# Designing a nanobody against a Symbiobacterium TY-Chap protein

The target is a TY-Chap central domain-containing protein from Symbiobacterium.

Target sequence: MNKAEMYYEYLKEEGYVPRYDSDGDIVFKVEGLTYLLFASEDDEPFFRLCLPNIWKVESAAERERALAAACRVNAEIKVVKLHLVEDNVWASVEMLIDPPEGFKPVFDRALKIVRLGAERFVSYMNTPVQ

Starting nanobody, numbered sequentially: EVQLLESGGGLVQPGGSLRLSCAASGFTFDDYAMSWVRQAPGKGPEWVSGISFDGEYTYYAASVKGRFTISRDNSKNTLYLQMNSLRAEDTAVYYCARLVQGDDGLFLDPRGQGTLVTVSS

Computed backbone of the complex, before any changes:
């Protein structure tokens, strides 16, 4: 069973409704939010869980605000990484897990961390510029 | 179907206190992070405070930190904002909002009429 199949079967066992996207990564929804679980086989220990596209950056000024907010959240919350992918902000949890099955006992916490990071980032972006 | 009903606003003197409530219906309340947002006359919306879906984490705008306390009771589908040491600049209509996913990302979605807080000035 490869890593993608292991992730997919785990999500099904836990009551999620996973599907594969066109890249072979796993997409699932939790409480109204769409998560992406990367299933690259080339880097066996690598685990990456994301909330993609949580904020679309539409100007240079907004980009500077988004980078500042991301840096603040990254400093405040363990393990989460707020980052840009082109013009969109993503929230990610990335870990090196050996053996790969070791993700199971920490998955619920990883899910909560990435969500908390996204929530806090959006809250900071809605703070008025002084 | 989704409804948020704010209450508890009123007229208070500077230094006074108020407790706002937001009654939620038409959705699974404990699935959503919640925030308070306020809008002063002639100004745009201002995020005030937020709380995680389970209430474990709270966060505040710098202008209210130390004076306001957000909380939630998921068994009653209710969000609260305790406001102490009120100042004239706190005068605004206060809305509760849920964090929702849209096409361009996550956003705060206020649905109610809000509740007016006036600090005498």
């Amino acid at each position: 069973m490869n890593k993608a199949e292991m992730y997919y079967e785990y999500l099904k066992e836990e009551g999620y409704v996973p599907r594969y996207d066109s890249d072979g990564d796993i997409v699932f929804k939790v409480e109204g939010l769409t998560y992406l679980l990367f299933a690259s086989e080339d880097d066996e220990p690598f685990f990456r869980l994301c909330l993609p596209n949580i904020w679309k950056v539409e100007s240079a000024a907004e980009r500077e605000r988004a980078l500042a907010a991301a840096c603040r959240v990254n400093a405040e919350i363990k393990v989460v990484k707020l980052h840009l992918v082109e013009d969109n902000v993503w929230a990610s949890v990335e870990m090196l897990i050996d053996p790969p099955e070791g993700f199971k006992p920490v998955f619920d916490r990883a899910l909560k961390i990435v969500r908390l990071g996204a929530e806090r980032f959006v809250s900071y972006m809605n703070t008025p510029v002084q | 179907e989704v409804q948020l009903l704010e209450s508890g606003g009123g007229l208070v003197q500077p230094g006074g206190s108020l407790r706002l409530s937001c009654a939620a219906s038409g959705f699974t309340f404990d699935d959503y992070a919640m925030s308070w947002v306020r809008q002063a006359p002639g100004k745009g919306p201002e995020w005030v405070s937020g709380i995680s879906f389970d209430g474990e984490y709270t966060y505040y705008a710098a202008s209210v930190k130390g004076r306001f306390t957000i909380s939630r009771d998921n068994s009653k589908n209710t969000l609260y904002l305790q406001m102490n040491s009120l100042r004239a600049e706190d005068t605004a209509v206060y809305y509760c909002a849920r964090l929702v996913q849209g096409d361009d990302g996550l956003f705060l979605d206020p649905r109610g009429q809000g509740t007016l807080v006036t600090v005498s000035s």

All structures and outcomes here are computed predictions, plausible but unverified by measurement.

## CDR contacts along the target helix

Problem: Suppose the binder takes on S35D and E56K. Is that an upgrade for predicted binding?

Solution: No, more of a wash, so the starting design remains the running best. In CDR1, S35 only grazes target S123, and D35 finds no steady partner. In CDR2, reversing the charge of E56 removes its salt bridge to target K112, which appears dispensable here.

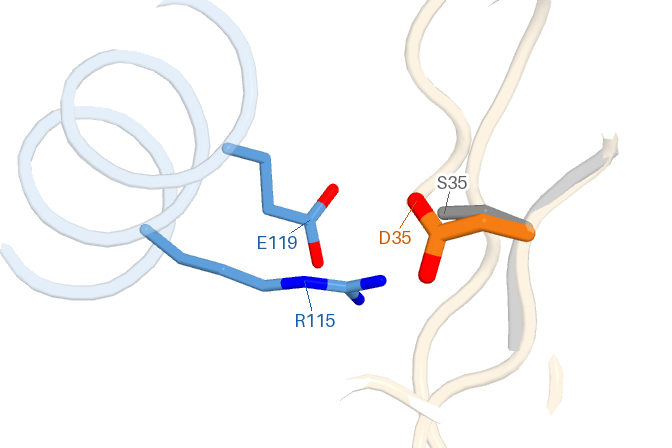
S35D near target R115 and E119, with the old binder overlaid on the new pose (old side chain gray, new orange, target residues blue). Each close-up shows one of several predicted models, with close polar atoms joined by dashes; the text counts only contacts that most of the models share.

Problem: After L99Y in CDR3, does predicted binding go down?

Solution: No, it rises sharply, and this mutant becomes the running best. Leucine rests against target E119 and V122. Tyrosine keeps the E119 contact and adds a hydrogen bond to target S123, probably anchoring the loop on the helix. Elsewhere, binder W47 gains a backbone hydrogen bond with target N126, binder Y59 bonds to S123, and binder L106 meets target A118, although binder D104 loses its hold on target K56.

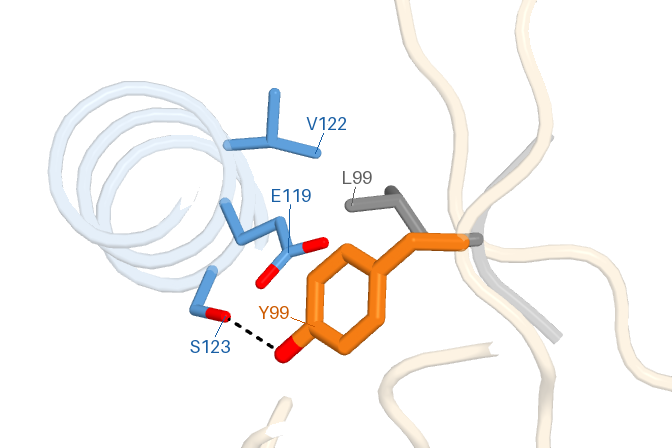
L99Y beside target E119, V122 and S123.

Problem: Is predicted binding preserved with D31E in CDR1 plus Y99L and Q101F in CDR3?

Solution: No, it is greatly reduced. The mutant cannot be placed reliably on the target, so its contacts are unknown. Undoing the helpful tyrosine is a likely cause, but the other mutations may contribute.

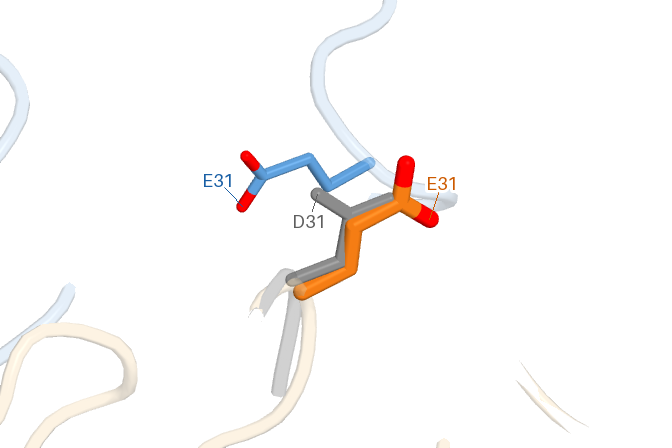
Binder D31E beside target E31.

Problem: Could D31K and D104L boost predicted affinity?

Solution: No, they likely reduce it severely. Lysine might seem a good partner for target E31, yet it makes no lasting contact, and position 31 loses its backbone hydrogen bond to target R115. In CDR3, L104 gives up the aspartate's faint contacts with target N53, W55 and K56. Neither mutation can be blamed alone.

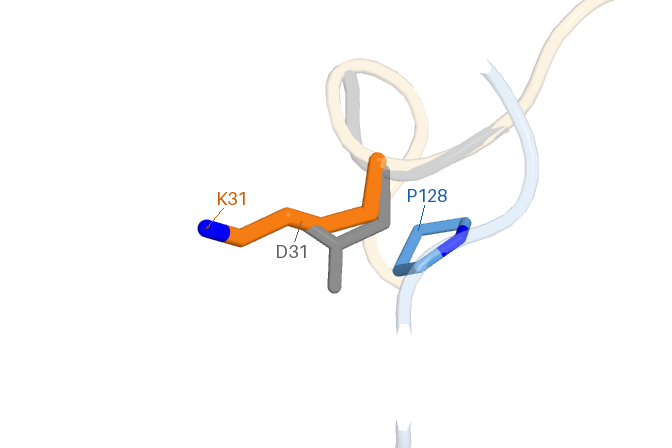
D31K and target P128, with the old binder overlaid on the new pose.

Problem: Would swapping in D31E and Y59W be an upgrade for modelled binding?

Solution: Yes, an upgrade, and both join the running best. In CDR2, W59 keeps the tyrosine's contact with target R120 and hydrogen bond to S123, while its broader ring also covers L116 and E119. Binder E31 retains the backbone bond to target R115, and its extra length seems to ease repulsion from target E31. Either mutation could supply the gain.

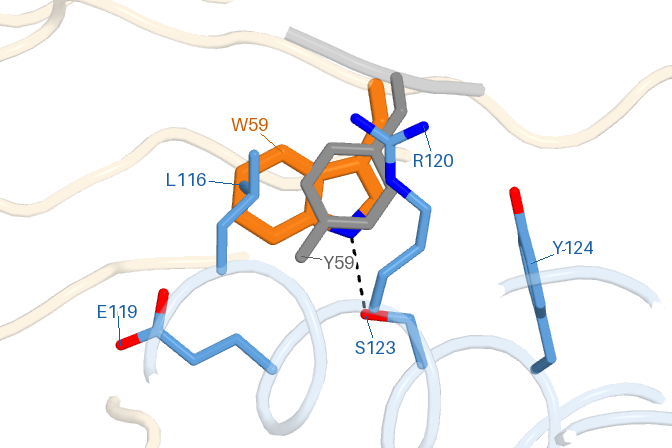
Y59W among target L116, E119, R120, S123 and Y124.

## CDR2 and CDR3 at the flanks of the interface

Problem: Does predicted binding fall after Y57F and F107L?

Solution: No, it stays level, and neither is kept. Position 57 in CDR2 leans on target L116 with or without its hydroxyl. Position 107 in CDR3 only brushes target V122 with either side chain.

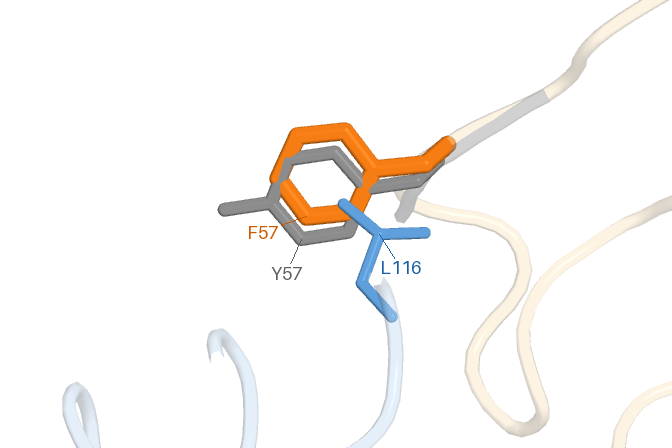
Y57F beside target L116.

Problem: Is modelled binding preserved in the F107R mutant?

Solution: Yes, essentially preserved, and the running best stands. Arginine trades a glancing touch on target V122 for packing against target W55, but that contact alone brings no clear benefit.

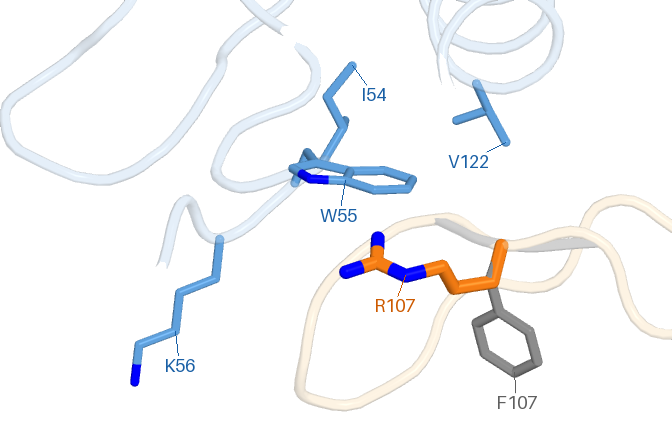
F107R with target I54, W55, K56 and V122.

Problem: Could A33N in CDR1, with F53D and Y57W in CDR2, strengthen predicted binding?

Solution: No, it likely becomes much weaker. Binder N33 adds hydrogen bonds to target R115 and E119, and binder W57 still meets target L116. Binder D53 exchanges aromatic packing for a salt bridge to R115, but lies near the like-charged target E31. Repulsion also appears between the two E31 residues, and binder W59 loses target E119. These costs may outweigh the new polar bonds.

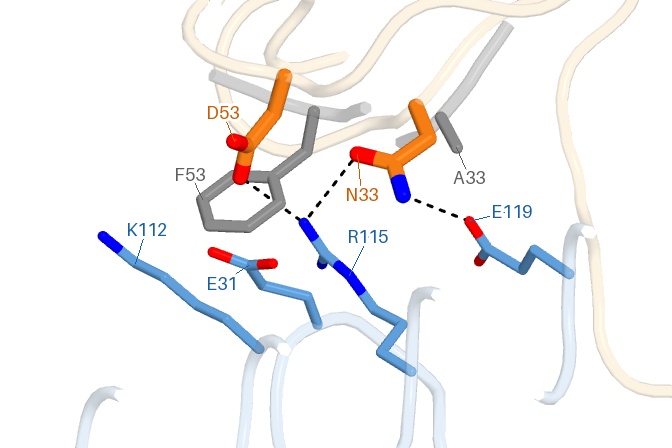
F53D and A33N with target E31, K112, R115 and E119.

Problem: Suppose E56D and D104R go in together. Does that improve expected binding?

Solution: No, it makes little difference, and neither is kept. The shorter D56 loses the salt bridge to target K112, again at no evident cost. Binder R104, like the aspartate before it, only skims target W55 and K56.

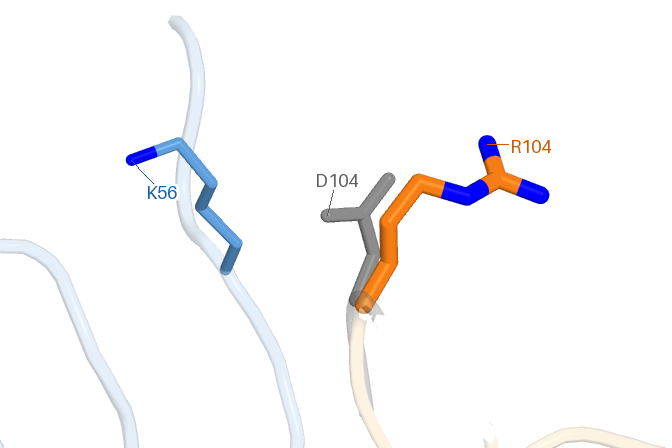
D104R near target K56.

Problem: After Q101M, D104S and F107R in CDR3, does predicted binding drop?

Solution: No, it goes up, and all three enter the running best. M101 gives up a hydrogen bond to the target T34 backbone but now lies against target I54 as well as L33, a hydrophobic pair suited to methionine. S104 makes a backbone hydrogen bond with target K56, and R107 rests on target W55. Since F107R alone changes little, the gain probably needs at least one of its companions.

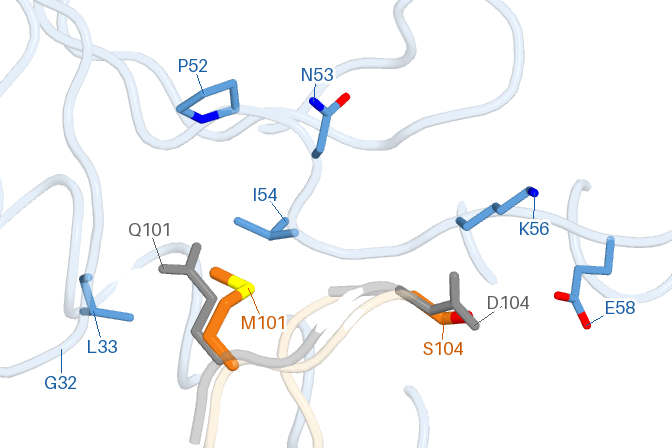
Q101M and D104S with target L33, I54, K56 and their neighbours.

Problem: Does the W59D mutant preserve predicted binding?

Solution: Yes, essentially, though the running best keeps W59. Aspartate loses the contacts with target L116, E119 and S123 and sits near the like-charged target E76. A salt bridge to target R120 and a hydrogen bond to target Y124 apparently compensate.

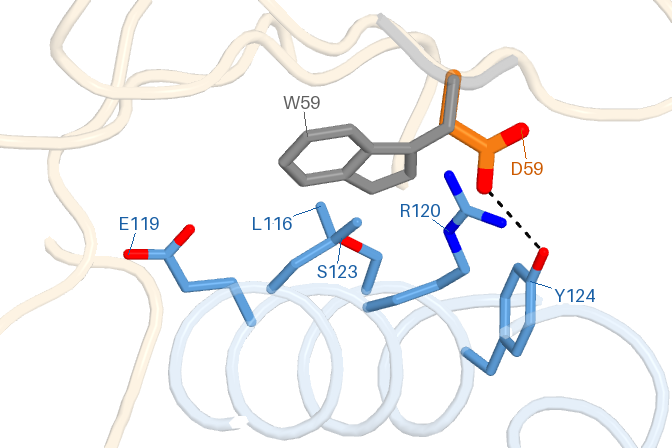
W59D among target L116, E119, R120, S123 and Y124.

Problem: Could F53D and M101L raise computed affinity?

Solution: No, it likely stays level, and neither is kept. D53 forms a salt bridge with target R115, perhaps offset by repulsion from target E31. L101 holds target L33 but loses I54. This suggests F53D alone does not explain the earlier large loss with A33N and Y57W.

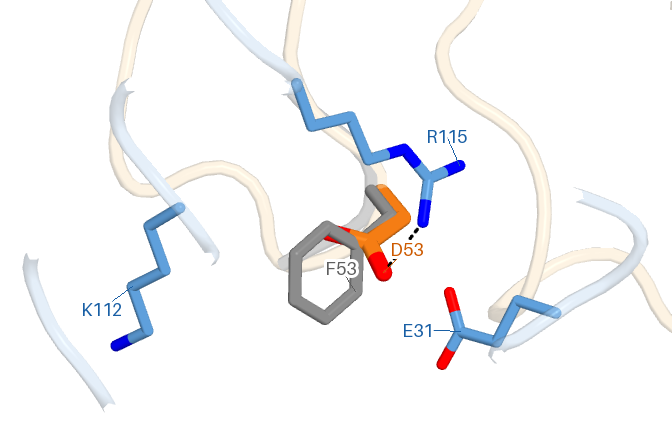
F53D with target E31, K112 and R115.

Problem: Would F53R, Y57I and L106T be an upgrade for predicted binding?

Solution: No, a large downgrade. R53 pairs with target E31 but brings positive charge near target R115, and binder D54 and E56 both lose their salt bridges to target K112. I57 still touches target L116. In CDR3, the smaller, more polar T106 keeps its backbone bond to target I54 and contact with V122, but loses A118 and E119. Both charge and packing may contribute.

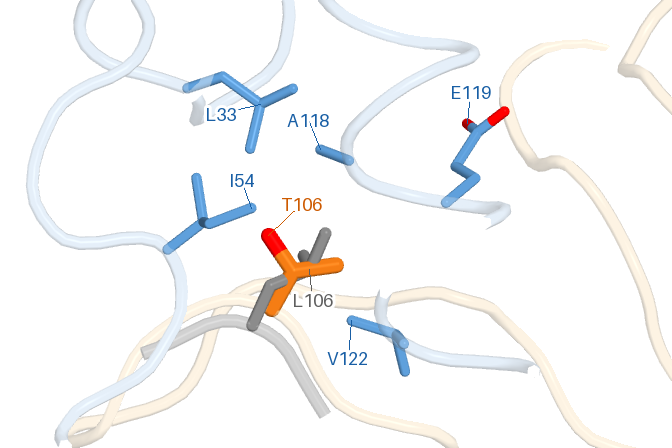
L106T with target L33, I54, A118, E119 and V122.

Problem: Does modelled binding decline after F53Y?

Solution: No, it holds steady, and F53 stays. Either ring lies against target R115, and the added hydroxyl gains no partner.

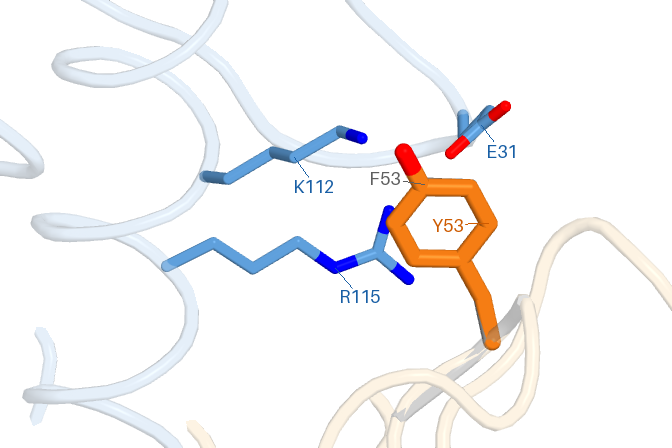
F53Y with target E31, K112 and R115.

## The helix face and the strand around target W55

Problem: Is predicted binding preserved with binder mutations E31D, W59Y and M101F?

Solution: No, it is reduced. D31 restores the repulsion from target E31, and Y59 no longer covers target L116 and E119. F101 retains target L33 and I54, so reversing the earlier helpful pair is the likelier cause.

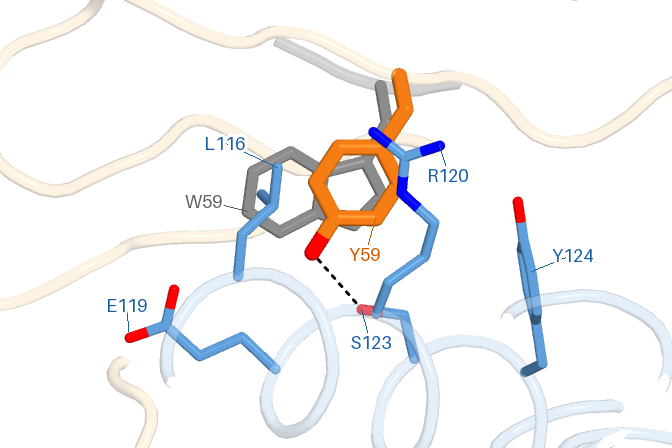
W59Y among target L116, E119, R120, S123 and Y124.

Problem: Could R107W boost expected affinity?

Solution: No, it likely lowers it. Tryptophan leaves target W55 and only grazes V122, while binder M101 loses target I54. Although arginine offers no clear gain earlier, it may help position the loop that now carries M101 and S104.

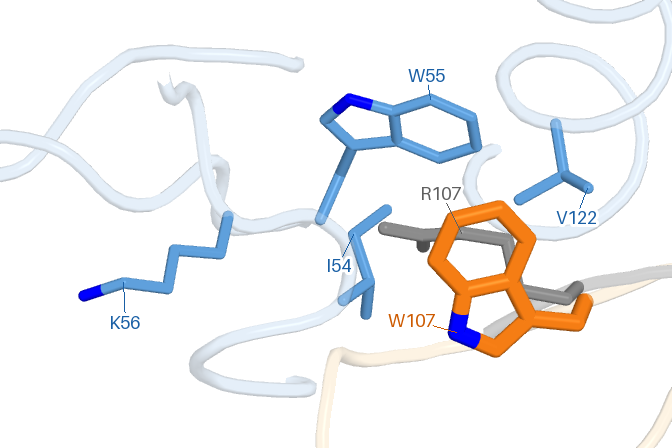
R107W with target I54, W55, K56 and V122.

Problem: Suppose the binder carries Y99L and R107E. Is predicted binding any better?

Solution: No, it is far worse. L99 still contacts target E119 and V122 but cannot supply the hydrogen bond to S123. E107 loses target W55, and binder M101 again slips off target I54. The result fits the single mutants L99Y and R107W, so both positions probably matter.

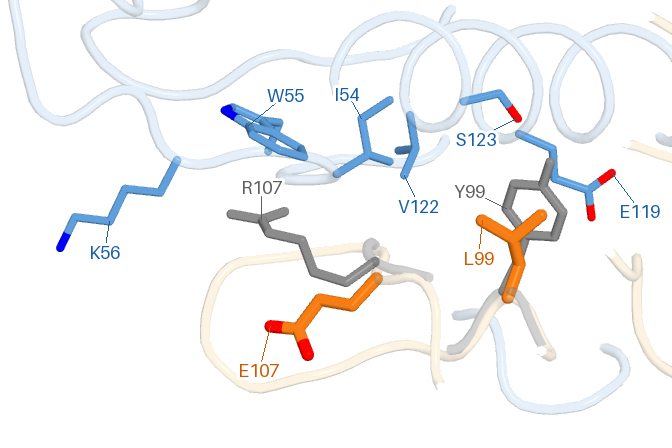
Y99L and R107E with target I54, W55, E119, V122 and S123.

Problem: After Y57M, W59D and R107I, does predicted binding go down?

Solution: Yes, steeply. M57 keeps target L116, and D59 makes the same exchange of contacts that is tolerated alone. However, I107 loses target W55, binder M101 loses target I54, and binder E56 loses its salt bridge to target K112. R107I is a plausible contributor, but the losses may compound.

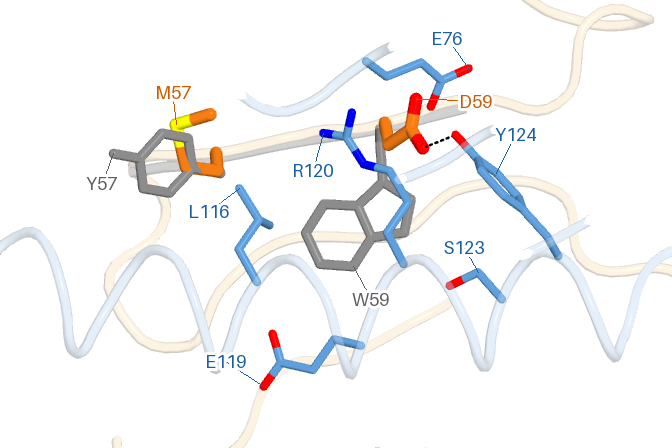
W59D and Y57M with target E76, L116, R120, Y124 and their neighbours.

## What the target wants from a binder

The best design overall carries D31E, Y59W, L99Y, Q101M, D104S and F107R, and is predicted to bind far better than the start, with a confidently modelled interface.

Final sequence: EVQLLESGGGLVQPGGSLRLSCAASGFTFDEYAMSWVRQAPGKGPEWVSGISFDGEYTWYAASVKGRFTISRDNSKNTLYLQMNSLRAEDTAVYYCARYVMGDSGLRLDPRGQGTLVTVSS

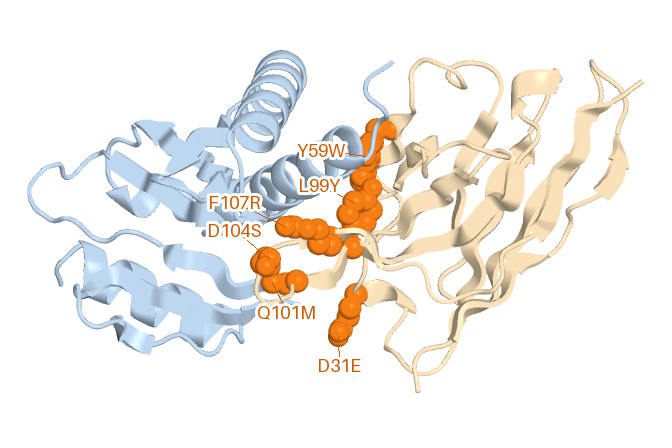
The final complex, with the target pale blue, the binder pale orange and side chains that differ from the start as orange spheres.

On the target helix, the predictions most clearly favor tyrosine at binder position 99, where it packs and hydrogen bonds to target S123. They also favor binder E31 and W59 as a pair, although aspartate at 59 does about as well by pairing with target R120.

Around target L33, I54, W55 and K56, they favor binder M101, S104 and R107 together: a hydrophobic side chain, a small residue whose backbone bonds to the strand, and an arginine lying on the target's tryptophan. Binder positions 53, 56 and 57 tolerate conservative mutations.

The predictions argue against leucine at 99 and against replacing R107 in this loop. More tentatively, since the evidence comes from combined mutations, they favor keeping a small A33, a hydrophobic L106 and an acidic partner for target K112, and avoiding positive charge at binder positions 31 and 53.